Scientist: The target is a thioredoxin-like fold domain-containing protein from Enterococcus: MDISVIKGNLVNDFNGIKIGSDSAPKRLIEFINLRCPYCKQWFEESYDTLNTAVAEEKVQRVIKLLDKDKTSLQPGNIMHEYISADPKKTLIQLQQAFEIQATWGNLGLEAVAKYAEETLHFTQQANQNLQIEIRNEAEQANIKFVPTIVLEEHIFDESIDEKTLLAYIAE

The starting nanobody, numbered sequentially, is: QVQLVESGGGLVQVGGSLRLSCVVSGSFSSNANMGWYRQAPGKRREMVADINYTGRTKYAGSVKGRFTISRDNAKKTSYLQMNNVKPEDTGVYYCRLSGSKTYWGQGTQVTVSS

Predicted starting complex, target first:
Amino acid sequence: MDISVIKGNLVNDFNGIKIGSDSAPKRLIEFINLRCPYCKQWFEESYDTLNTAVAEEKVQRVIKLLDKDKTSLQPGNIMHEYISADPKKTLIQLQQAFEIQATWGNLGLEAVAKYAEETLHFTQQANQNLQIEIRNEAEQANIKFVPTIVLEEHIFDESIDEKTLLAYIAE
Amino acid sequence: QVQLVESGGGLVQVGGSLRLSCVVSGSFSSNANMGWYRQAPGKRREMVADINYTGRTKYAGSVKGRFTISRDNAKKTSYLQMNNVKPEDTGVYYCRLSGSKTYWGQGTQVTVSS
Repeated sequence: MDISVIKGNLVNDFNGIKIGSDSAPKRLIEFINLRCPYCKQWFEESYDTLNTAVAEEKVQRVIKLLDKDKTSLQPGNIMHEYISADPKKTLIQLQQAFEIQATWGNLGLEAVAKYAEETLHFTQQANQNLQIEIRNEAEQANIKFVPTIVLEEHIFDESIDEKTLLAYIAE
Repeated sequence: QVQLVESGGGLVQVGGSLRLSCVVSGSFSSNANMGWYRQAPGKRREMVADINYTGRTKYAGSVKGRFTISRDNAKKTSYLQMNNVKPEDTGVYYCRLSGSKTYWGQGTQVTVSS
């Protein structure tokens, strides 16, 4: 990913699902789409590292579910409507959705909604204005790819290794 | 370099009002949020109010309806109007400026007395 074109200073933590303490000194801002296989990779590979960093109050996660026009990602746009902003539920629901991404990610859009409601037992959220604002923020910042993670001055994707991620968190 | 200077703190009686101001100097993103956090003795720093560059606001439940955040982008200033203050509003109030990076003021003491 060419991060030189991303305007990281145009993102902020106003919108998004916040995981962890407001007292944390850093915000780890994550633009993800639930249908993206690389977003699944990021979520699963960073899970233990980030849970530890949140518990130690080194970061607060700011998860931004980014709707995309790309046809292959549109099932993710539907699933985003079913993720609770309650921090006690968010990570569990994301884990469940990513774990079985291959099952729902190739369904037609109406079937994705039915899958979320009837199989995953998720509840549709009233978050359409939030989805629009996150999309506008990503566009202004020139964020074209998911996952894109912004941690202060650092911009990276799922290819980051754990040693580098830990180093950025500790700065 | 970005610097945040709070003013307006002090002693206020229960049920009274107080207005906090934060002036930001230096170069920062126009998309940055301005906010106010507070820390009571022995407690964690908590969000009180946040306002984005378009004027949308968020409040902690404990202050909603009593406190109002506003900003003047031309003056690079945020304001926290504190009305009907309660003893639990006592603490150090920190101005916050945040984009991808967060900047804090040094804090101003607010003490609510009976």

Colleague: All structures and binding effects here are computed, not measured.

Scientist: Binder T54, in CDR2, makes no steady target contact. Does T54→D damage the interface?

Colleague: No, it likely benefits binding, and this variant becomes the parent. D54 makes no steady contact either, but binder N52 gains a hydrogen bond to target N12, so the effect may be indirect.

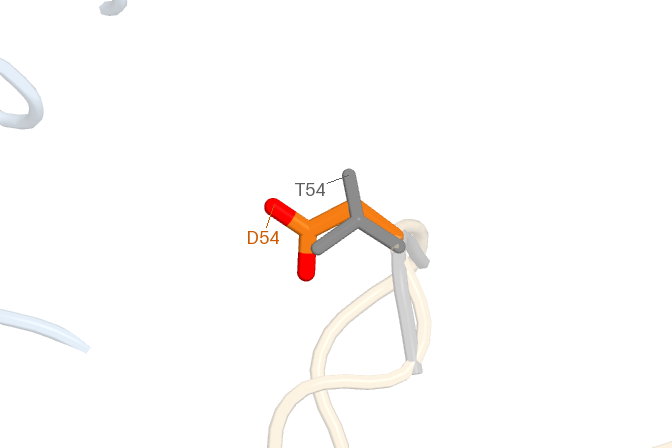
T54→D, with no target residue near enough to draw; close-ups show old side chains gray, new ones orange and target residues blue. In every panel, a dashed line is a polar contact in that particular model; the text counts only contacts that most of the models share.

Scientist: Binder S29 hydrogen-bonds to target N9's backbone, while R56 lies against target F14 and salt-bridges E133. Is S29→D with R56→K stronger or weaker than the parent?

Colleague: Weaker, by prediction. K56 keeps arginine's contacts, but D29 only grazes N9, and binder N31 loses its bond to target L10's backbone. That suggests the aspartate, though neither mutation is isolated.

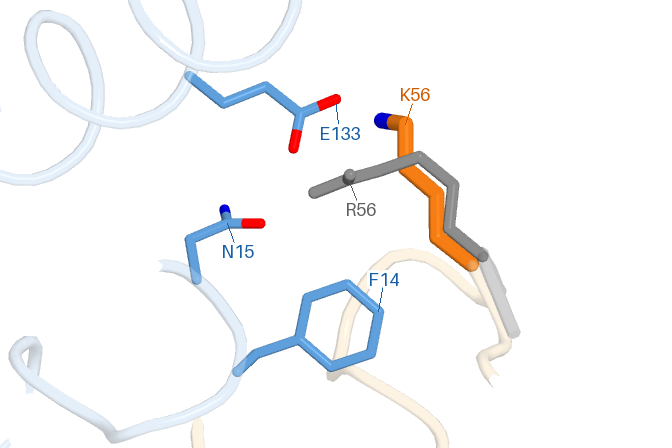
R56→K with target F14, N15 and E133.

Scientist: Binder D50 touches target F14 near the like-charged D13. Binder R96 salt-bridges D13 near target R27. Does D50→N with R96→Y compromise recognition?

Colleague: Yes, predicted recognition suffers badly, with no reliable pose. Losing the positive charge facing D13 may outweigh any relief from repulsion.

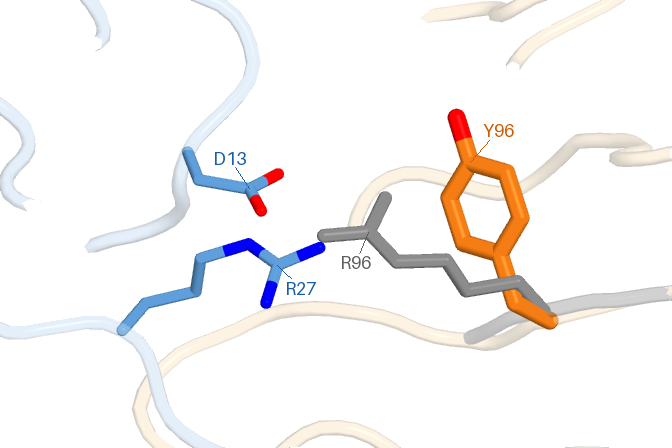
R96→Y overlaid on the parent's pose, with target D13 and R27.

Scientist: Binder N31, in CDR1, hydrogen-bonds to target L10, N12 and Q140. Is N31→G, together with R96→K at the D13 salt bridge, a stronger binder?

Colleague: Yes, it is predicted to be stronger, and both mutations carry forward. G31 keeps only the backbone bond to N12, K96 preserves the salt bridge, and binder N33 gains a bond to D13's backbone. Glycine may let the loop settle, but the credit can't be divided.

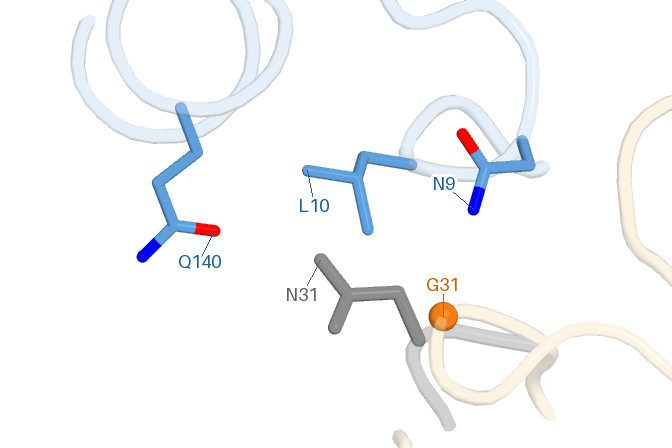
N31→G with target N9, L10 and Q140.

Scientist: Binder S98, in CDR3, hydrogen-bonds to target D13. Should S98→G go into affinity maturation?

Colleague: Yes, it boosts predicted binding and joins the parent. G98 only brushes N12 and D13, and N33's new bond disappears, but binder S100 gains a backbone bond with target E152. Flexibility perhaps helps CDR3 seat itself.

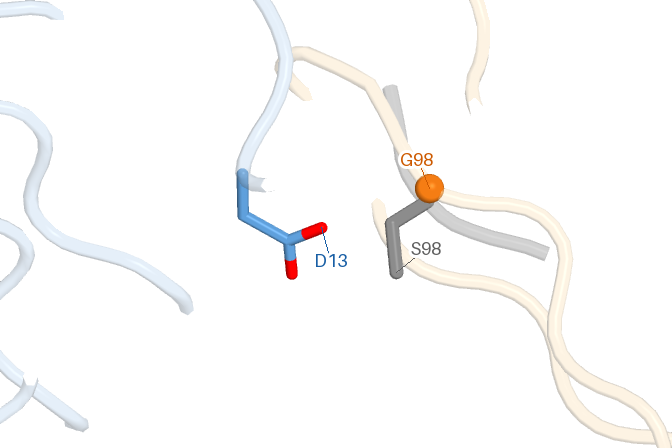
S98→G with target D13.

Scientist: Binder N52 hydrogen-bonds to target N12 and rests on F14. Does N52→L harm the interface?

Colleague: Yes, binding likely suffers greatly. Leucine touches both residues, but its side chain cannot hydrogen-bond. Binder G31 and K58 also lose bonds to target N12 and N15, suggesting the amide supports a polar network.

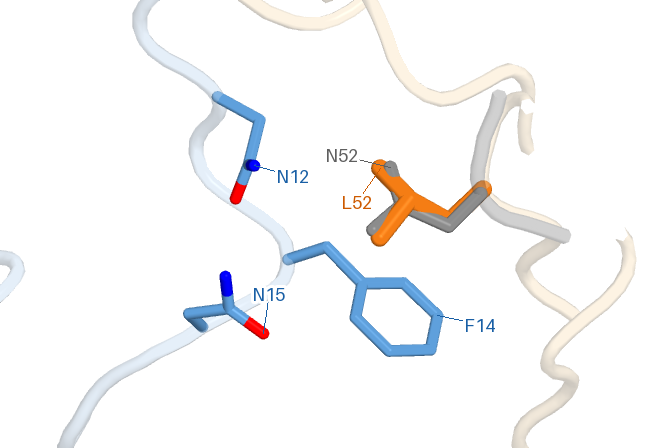
N52→L with target N12, F14 and N15.

Scientist: Binder S100 pairs its backbone with target V11 and E152. Is S100→D stronger or weaker when combined with N52→F at the N12 contact?

Colleague: Far weaker in the prediction, with no convincing pose. Phenylalanine lacks the amide, as leucine did, and aspartate could repel E152. Either might be responsible.

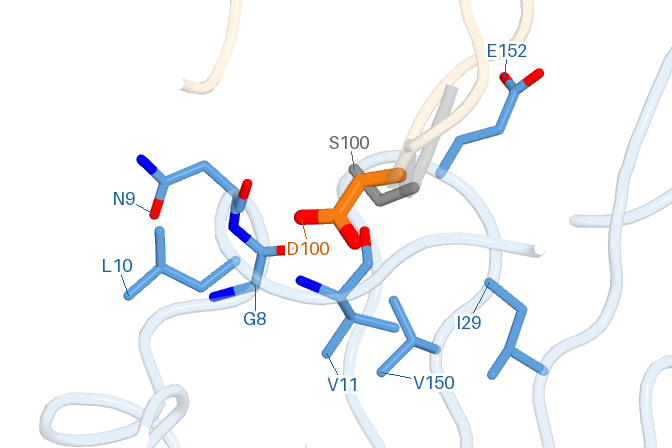
S100→D overlaid on the parent's pose, with target residues including V11, I29 and E152.

Scientist: Binder K101 lies against target E152. Does K101→Y compromise recognition?

Colleague: Yes, predicted recognition is severely compromised, and no dependable pose emerges. Lysine's charge probably suits the acidic E152 and E153 better than a bulky, neutral ring.

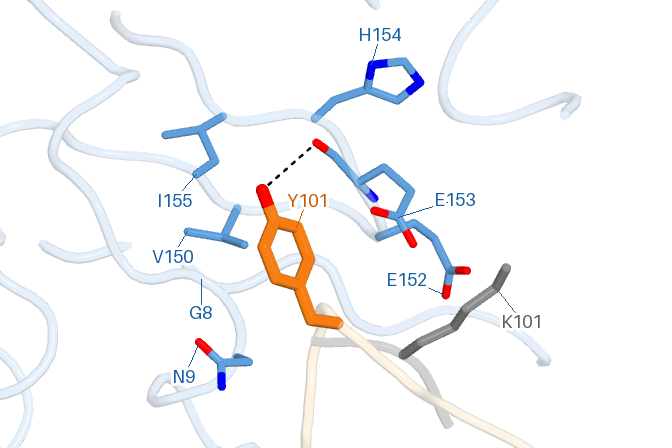
K101→Y with target residues including E152, E153 and H154.

Scientist: Binder A32 grazes target N12, and G99 grazes target V11, N12, D13 and I29. Is A32→T with G99→I a stronger binder?

Colleague: No, it is expected to be much weaker and has no trustworthy pose. Both add branched side chains where space may be tight.

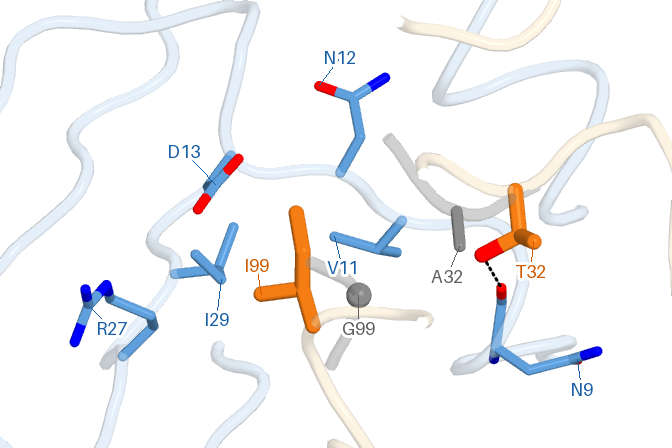
G99→I and A32→T with target residues including V11, N12, D13 and I29.

Scientist: Binder N33 sits against target N12 and F14 and hydrogen-bonds to D13. Should N33→L go into affinity maturation?

Colleague: No, it seriously undermines predicted binding. Leucine touches all three but loses the hydrogen bond, probably covering D13's carboxylate without offering it a partner.

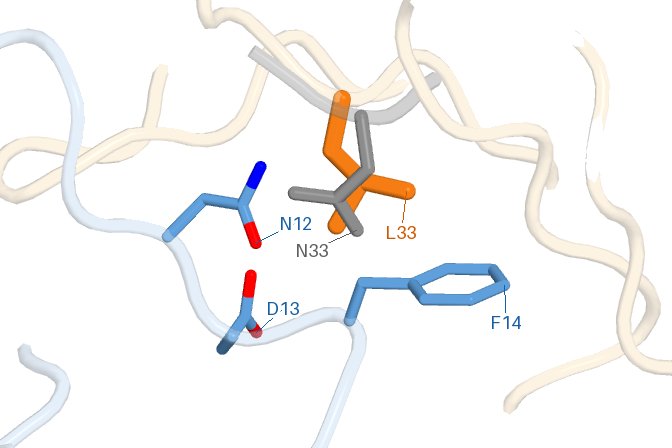
N33→L with target N12, D13 and F14.

Scientist: Binder T102 lightly touches target D13, P25 and R27. Does T102→R, with S100→L beside target V11 and E152, damage the interface?

Colleague: Yes, binding likely suffers heavily, and the pose is uncertain. Leucine could crowd the backbone pairing, or arginine could repel R27.

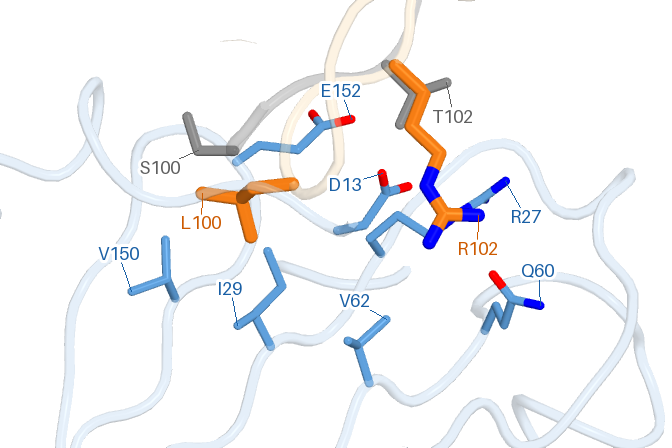
S100→L and T102→R overlaid on the parent's pose, with target residues including D13, R27 and E152.

Scientist: Is N33→P with S100→T, changing the partners of target D13 and of V11 and E152, stronger or weaker than the parent?

Colleague: Weaker, as modelled. P33 loses the D13 hydrogen bond. T100's backbone pairs with target R27 instead, while binder G99 bonds to D13, and T102 to P25 and R27. CDR3 seems to shift without making up for the losses.

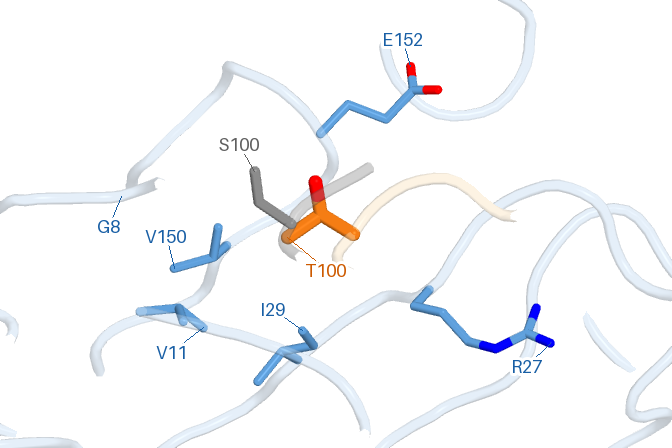
S100→T with target residues including V11, R27 and E152.

Scientist: Binder Y53 hydrogen-bonds to target Q140. Does Y53→H compromise recognition?

Colleague: No, predicted recognition is essentially unaffected, and the parent stays. Histidine only skims N12 and Q140, so the bond appears dispensable.

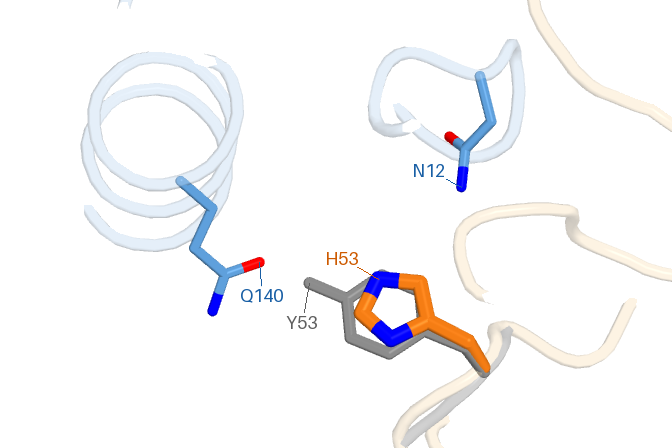
Y53→H with target N12 and Q140.

Scientist: Does Y53→W, at that same Q140 contact, make a stronger binder?

Colleague: No, it is predicted to bind about as well, so tyrosine stays. Tryptophan leans on Q140 without the hydrogen bond, suggesting this site tolerates different rings.

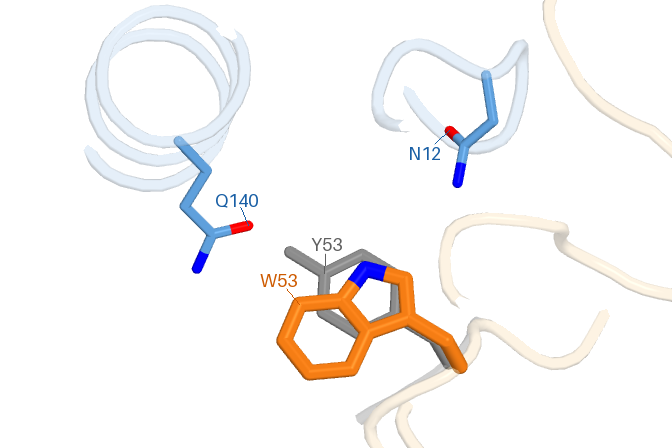
Y53→W with target N12 and Q140.

Scientist: Binder G31 bonds to target N12 through its backbone, and G99 lies lightly against target V11 through D13. Should G31→A with G99→R go into affinity maturation?

Colleague: No, the pair sharply lowers predicted binding. A31 touches target L10 but loses the N12 bond, R99 makes only glancing contacts, and binder K58 loses its bond to target N15. Either larger residue may disturb its loop.

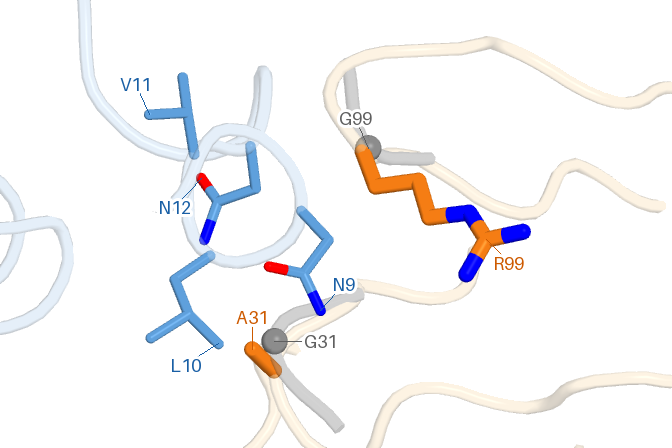
G99→R and G31→A with target N9, L10, V11 and N12.

Scientist: Which design is best overall?

Colleague: The one carrying T54→D, N31→G, R96→K and S98→G, which is predicted to bind far better than the start: QVQLVESGGGLVQVGGSLRLSCVVSGSFSSGANMGWYRQAPGKRREMVADINYDGRTKYAGSVKGRFTISRDNAKKTSYLQMNNVKPEDTGVYYCKLGGSKTYWGQGTQVTVSS

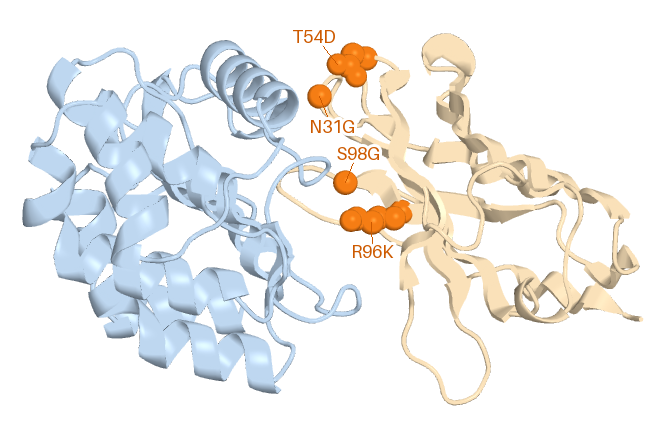
The final complex, with the target pale blue, the binder pale orange and the changed side chains as orange spheres.

Scientist: What does this target want from a binder?

Colleague: The predictions favor polar partners for its loop from V11 to N15. That means asparagine at binder 33 and 52 for D13 and N12, a positive charge at 96 for D13, and K58 against F14 and N15. Binder K101 suits the acidic patch at target E152, with S100 pairing through its backbone. Binder S29 meets target N9, and R44 and R56 salt-bridge target E57 and E133, though these contacts aren't tested alone.

They also favor aspartate at binder 54 and glycine at 98, while 53 accepts several rings. Glycine at 31 and 99 and serine at 100 look worth keeping, though that evidence comes from paired mutations. Avoid hydrophobic replacements at 33, 52 and 101, and be wary of added bulk in CDR3.